Fitting a minibinder to a Pelistega nucleotidyltransferase

This site on a Pelistega nucleotidyltransferase mixes charged, polar and greasy side chains on one largely helical surface. A binder has to cover the nonpolar parts while compensating any polar group it cuts off from water.

The target sequence is: MKRSELRIDHCILDIEKYASLILEYVNDMTKEEFLADIKTLQAVTLNLIYLGEISTVLKNDYPKFLEQASKIEWKQIAGMRHQLVHGYFNIKEDLVWMATQEHIPNLLNQIPYLKEVAQKYLMQSQELPESKSEI

The 66-residue starting binder is: SVENMTKEEIIERLAKLMMELEKAKLIANGEDPSALEKLDFEDFEDSAYILYKFNKEQVLKELRKQ

The two are predicted to dock like this:
């Protein structure tokens, strides 16, 4: 109960953390430099996967919060992880690069909005995560 | 024809293709039939949406092969 309220706050902090690290890692790089830097490519990819895992937690445990936070493109976050993990059609590096240039900066700009929705949701809701009530 | 498909139809068709590829992979690996039942089409739709958004031409090329 108390942990469920802390979990949304922790998820948002982690979203901000991982998105910020991605931008830090690619700062001042060209696409050519990025694609040639296997350590940076792997670090960015891992952080994108972590973002997708957070979106899965929120979808499963807080679906109404996700619905209220509709400005966040949750499908893009989840789809990115799924594609990076499953690797269809061999376009991973281009996908990762485009995420750093458009998807991640947009997500970071929306963090204040996400925090505002979370505060509103938590003040209005005293319910357990919807998916965990089945025990 | 692929040329006459809407965005939504392209994404759905690609998601179906990717889900069939994952099923084939699981079967080839000898996975428990319950693994097939755990596949969620929405995950493949999300993945297909990303591919469409960032590499539409490759998506169309893959669908034309079908």

The binder meets the site mainly through helices 1 and 3. Every structure and binding effect here comes from computation, not experiment. All replacements are in the binder, and each variant is compared with the parent sequence, the best design up to that point.

L21->K with F54->Y is predicted to leave the binder holding the target more tightly. K21 in helix 1 keeps leucine's contact with target F89. In helix 3, Y54 still touches target L95 and M98, adds M80 and E102, and hydrogen-bonds to Q76. Either replacement could be responsible, and both enter the parent sequence.

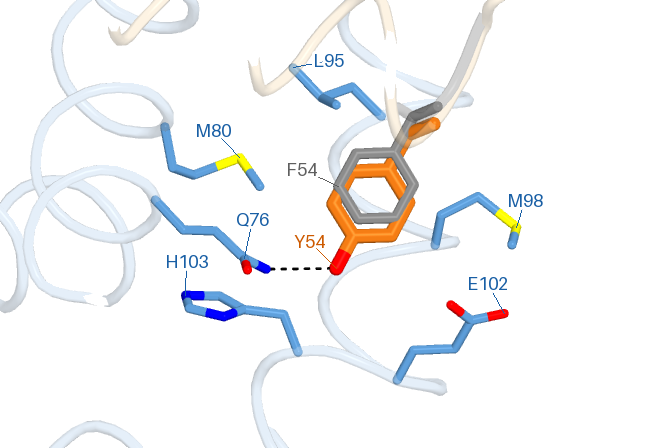
F54->Y near target Q76, M80, L95, M98 and E102, with the old side chain gray, the new one orange and target residues blue. Throughout, dashed lines are the polar contacts of just the one model drawn; some don't hold up in repeat predictions, and the text doesn't count them.

If the binder is given K53->F, it is predicted to bind worse. The helix 3 lysine forms a salt bridge with target E73 and a hydrogen bond with Q76. Phenylalanine can do neither, and binder Y54 also loses its bond to Q76. This spot appears to need a polar partner, so K53 stays.

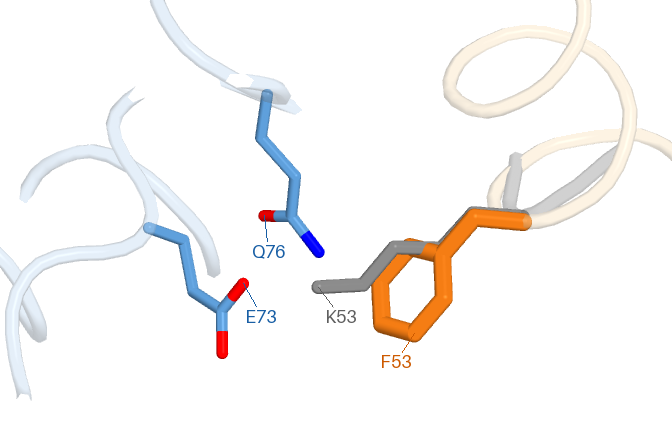
K53->F beside target E73 and Q76.

Predicted binding with I50->V improves. Valine, one carbon smaller, reaches the same target residues from helix 3: Q76, G79, M80 and L95. It may fit more comfortably opposite the glycine, though the contacts give no clear reason. V50 joins the parent sequence.

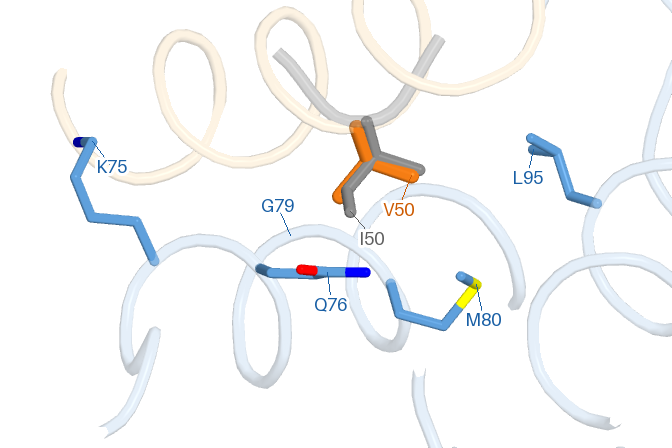
I50->V among target Q76, G79, M80 and L95.

M18->F together with D46->K is predicted to harm binding. F18 in helix 1 touches target Y88 and F89, as methionine does. In helix 3, K46 gives up aspartate's salt bridge to target K75 and puts a positive charge near K59. The charge reversal is the likelier culprit, though it is not tested alone. Neither is kept.

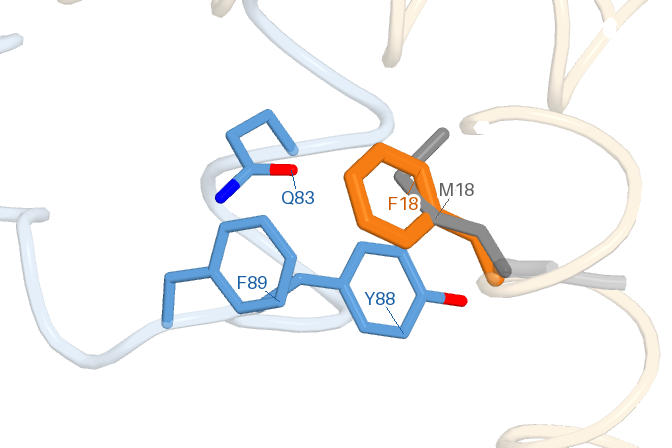
M18->F beside target Q83, Y88 and F89.

K21->R with E42->V is expected to loosen the binder's grip. Lysine lies against target Y88 and F89 in the parent sequence, whereas arginine only grazes F89. Valine in helix 3 cannot make the salt bridge to target K59, and binder E22 loses its hydrogen bond to H86. Blame cannot be apportioned, and both are dropped.

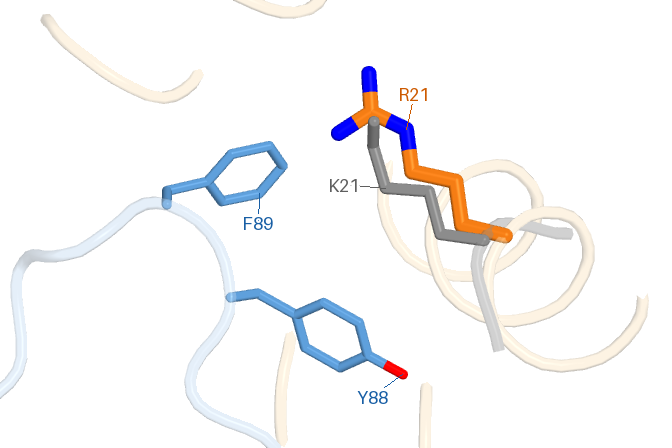
K21->R beside target Y88 and F89.

Given E42->M and F44->W, the binder is predicted to bind far worse. Methionine also forfeits the bridge to target K59. F44 in helix 3 rests against target H82 and Y88, but tryptophan retains only H82, and several neighboring contacts disappear. The larger ring may fit poorly, although the replacements are not separated. The parent sequence stands.

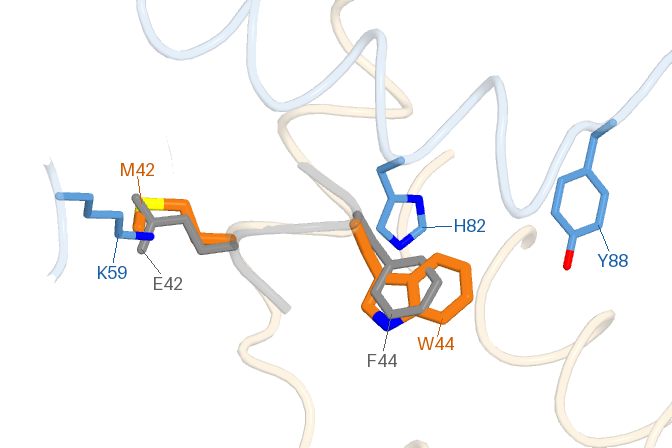
F44->W and E42->M near target K59, H82 and Y88.

Modelled binding with E42->G and Y54->N worsens. Glycine makes no lasting contact with the target and tends to destabilize helices. Asparagine keeps target L95 and hydrogen-bonds to H103, but abandons Q76 and M98, while binder K53 also lets go of Q76. Losing the charge, the ring or both could account for this, and neither replacement is retained.

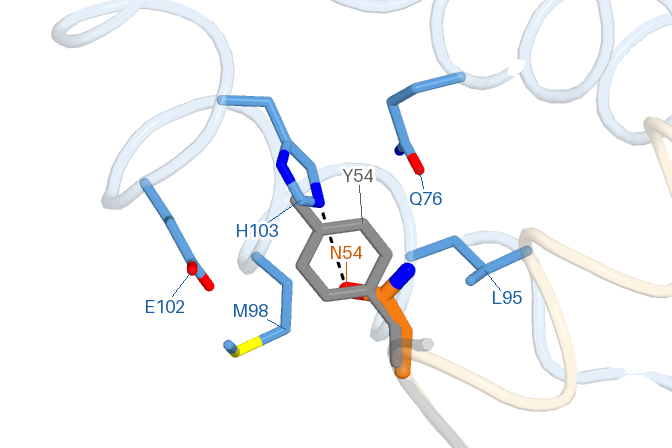
Y54->N near target Q76, L95, M98, E102 and H103.

The pair D43->E and V50->A is expected to be harmful to binding. Glutamate in helix 3 preserves aspartate's contact with target H82. Alanine reaches only G79, leaving the target's Q76, M80 and L95 untouched from this position. That lost packing is the more apparent cause, and the pair is set aside.

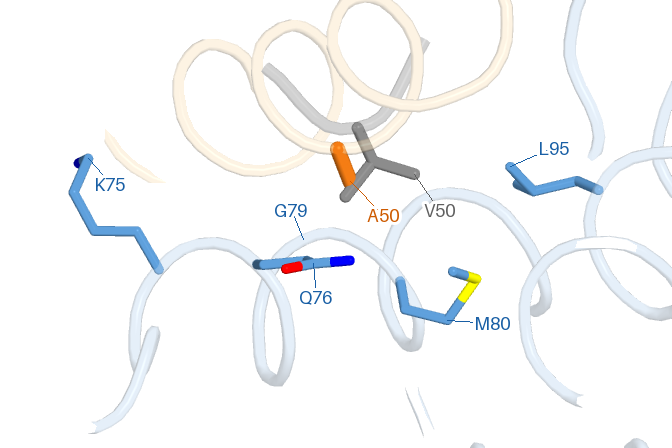
V50->A among target Q76, G79, M80 and L95.

F44->Q is predicted to leave the binder holding the target much less tightly. The variant cannot be placed reliably on the target, so its contacts are unknown. A flexible amide is presumably a poor substitute for a flat, nonpolar ring against target H82 and Y88. F44 stays.

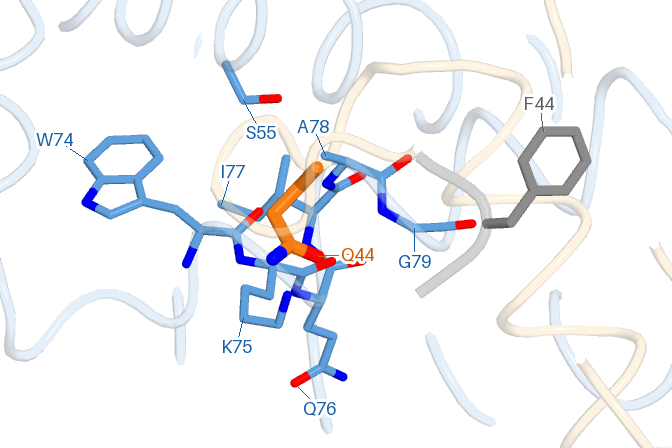
F44->Q, with the variant laid onto the earlier design's pose, near target K75, Q76, A78 and G79.

With E45->I, the binder is expected to bind about as well as before. This helix 3 glutamate has no persistent partner on the target, and isoleucine merely brushes K75. Binder E42 switches its salt bridge from target K59 to K75. Position 45 seems peripheral, and the parent sequence is unchanged.

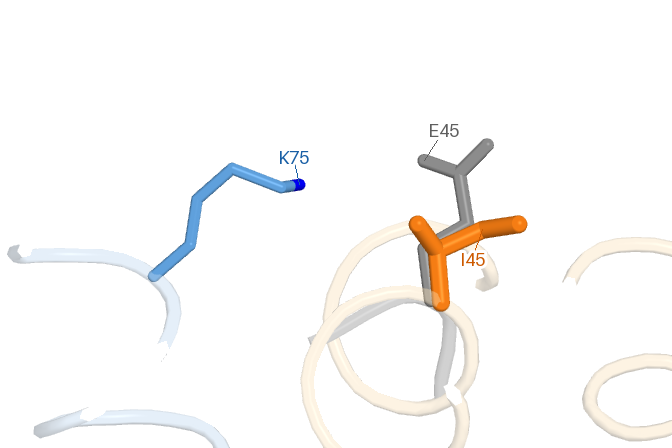
E45->I beside target K75.

Predicted binding with D43->L and Y54->K worsens sharply. No dependable arrangement of the complex emerges. The variant removes an acid beside target H82 and puts a charge where a ring covers target L95 and M98. Either could be costly, and both are discarded.

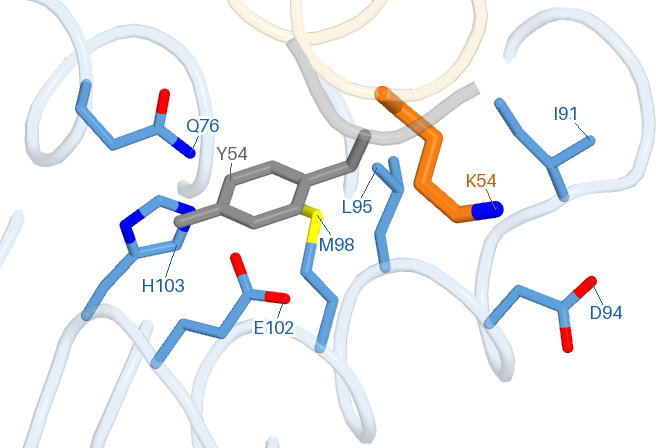
Y54->K near target Q76, L95, M98, E102 and H103.

For computed binding, Y54->F is essentially inconsequential. Phenylalanine loses the hydrogen bond to target Q76 but still touches Q76, L95 and M98, and picks up M80. The ring therefore seems to matter more than the hydroxyl, hinting that L21->K contributes to the first variant's gain. The parent sequence keeps Y54.

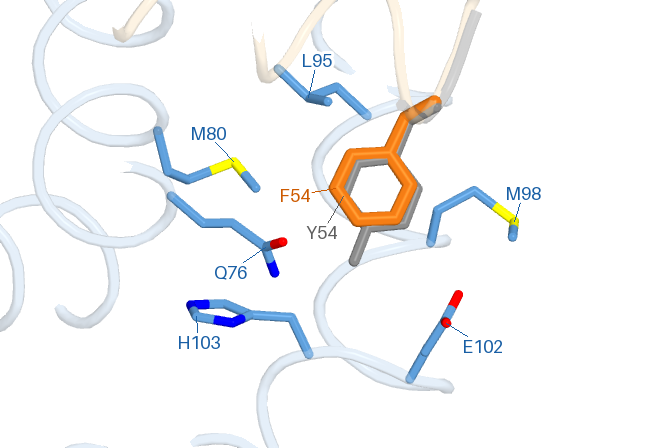
Y54->F near target Q76, M80, L95 and M98.

L17->I with E42->D leaves predicted binding about as tight. Isoleucine in helix 1 loses leucine's contact with target F89, and the shorter aspartate scarcely reaches K59. Neither that contact nor the salt bridge looks essential, although position 42 does remain negative here. Neither replacement is adopted.

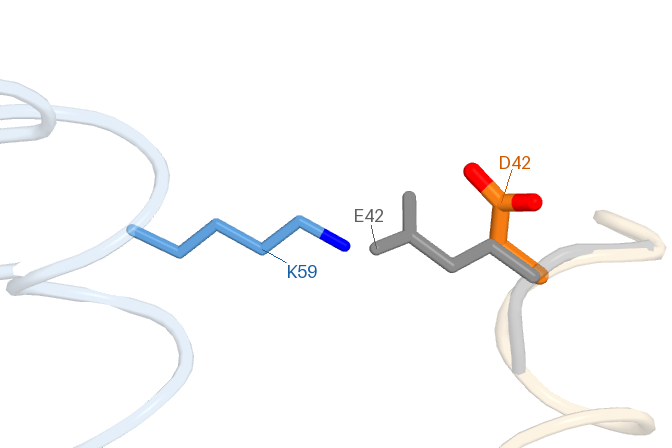
E42->D beside target K59.

If the binder carries D43->T and Y49->W, it is expected to bind much worse. Threonine still touches target H82, but without a charge. Y49 in helix 3 hydrogen-bonds to target E73 and leans on Q76, whereas tryptophan engages nothing consistently. Either change may underlie the drop, and the parent sequence stands.

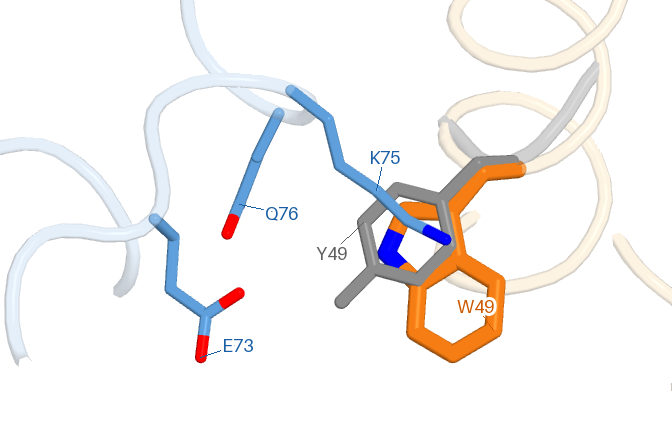
Y49->W near target E73, K75 and Q76.

Modelled binding with D46->E and S47->D falls steeply, and the binder's position becomes uncertain. In the parent sequence, D46 pairs with target K75, while S47 in helix 3 hydrogen-bonds to H82 and Q83. Forcing a larger, charged group into the serine's place is a plausible cause, but the longer acid at 46 may also contribute. Both are rejected.

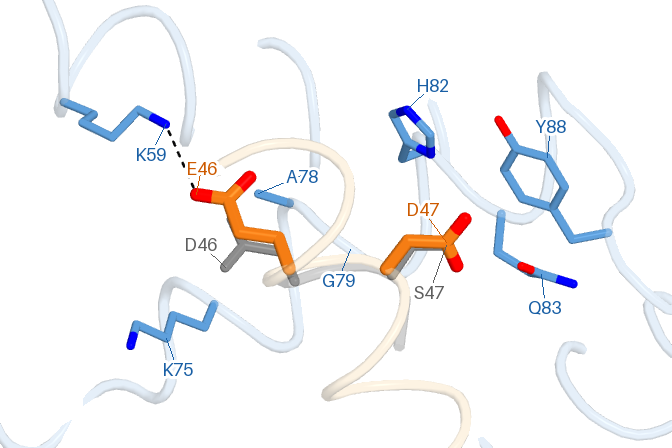
S47->D and D46->E near target K75, G79, H82 and Q83.

On its own, V50->A is predicted to be harmful. Alanine again touches only target G79, and new contacts from binder Y54 to target E102 and H103 do not compensate. This replacement could thus explain the earlier loss with D43->E. Valine appears big enough to fill the space without isoleucine's extra bulk, and it stays.

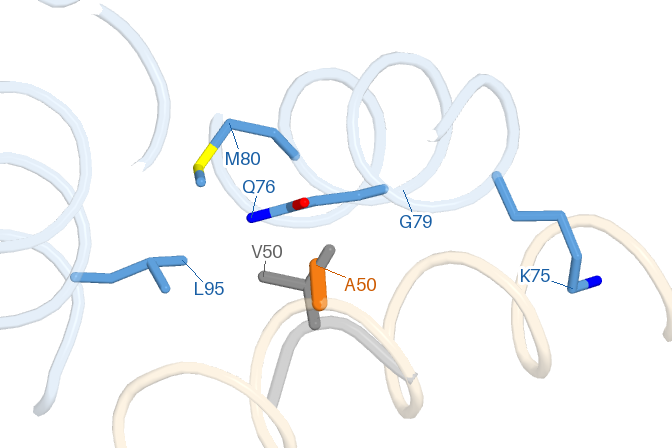
V50->A near target K75, Q76, G79, M80 and L95.

L51->A with Y54->F is predicted to leave the binder holding the target more tightly. L51 in helix 3 contacts target Q83, F89 and I91, while alanine only skims Q83 and I91. F54 again trades the Q76 hydrogen bond for contact with target M80. The backbone of binder S47 gains a hydrogen bond to target Q83, and binder Q58 reaches I91, although K21 leaves target F89 and D43 leaves H82. Since Y54->F alone changes little, the gain likely depends on L51->A, perhaps because the helix can settle closer. Both are kept.

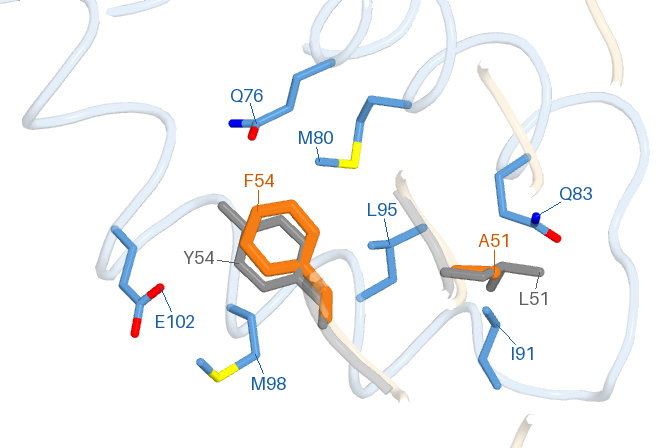
Y54->F and L51->A near target Q76, M80, Q83, I91, L95 and M98.

This variant is the best overall, and is predicted to bind far better than the start, with a confidently modelled interface. It carries L21->K, I50->V and L51->A, with position 54 back at its original phenylalanine.

The final sequence is: SVENMTKEEIIERLAKLMMEKEKAKLIANGEDPSALEKLDFEDFEDSAYVAYKFNKEQVLKELRKQ

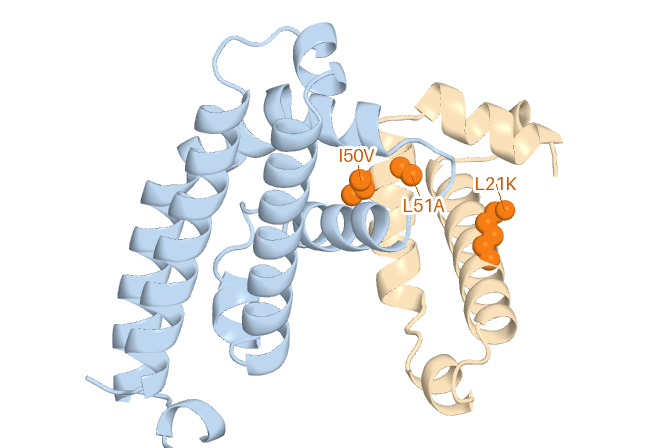
The final complex, with the target pale blue, the binder pale orange and side chains that differ from the start as orange spheres.

The predictions favor a binder whose helix 3 matches this surface closely in size. That means phenylalanine at 44 against target H82 and Y88, valine at 50 opposite G79 and M80, a small residue at 51 near Q83, and phenylalanine or tyrosine at 54 over L95 and M98. Binder K53 supplies a positive charge for target E73 and a hydrogen bond for Q76.

With support only from paired replacements, they also favor acids at binder 42, 43 and 46, near the target's K59, H82 and K75, along with serine at 47, tyrosine at 49 and lysine at 21. Binder L14 and M18 lie against target F89, and E22 hydrogen-bonds to H86 and Y88, though none is tested alone. The clearest things to avoid are glutamine at 44, alanine at 50 and phenylalanine at 53. Tryptophan at 44 or 49, lysine at 46, aspartate at 47 and nonaromatic residues at 54 are also suspect.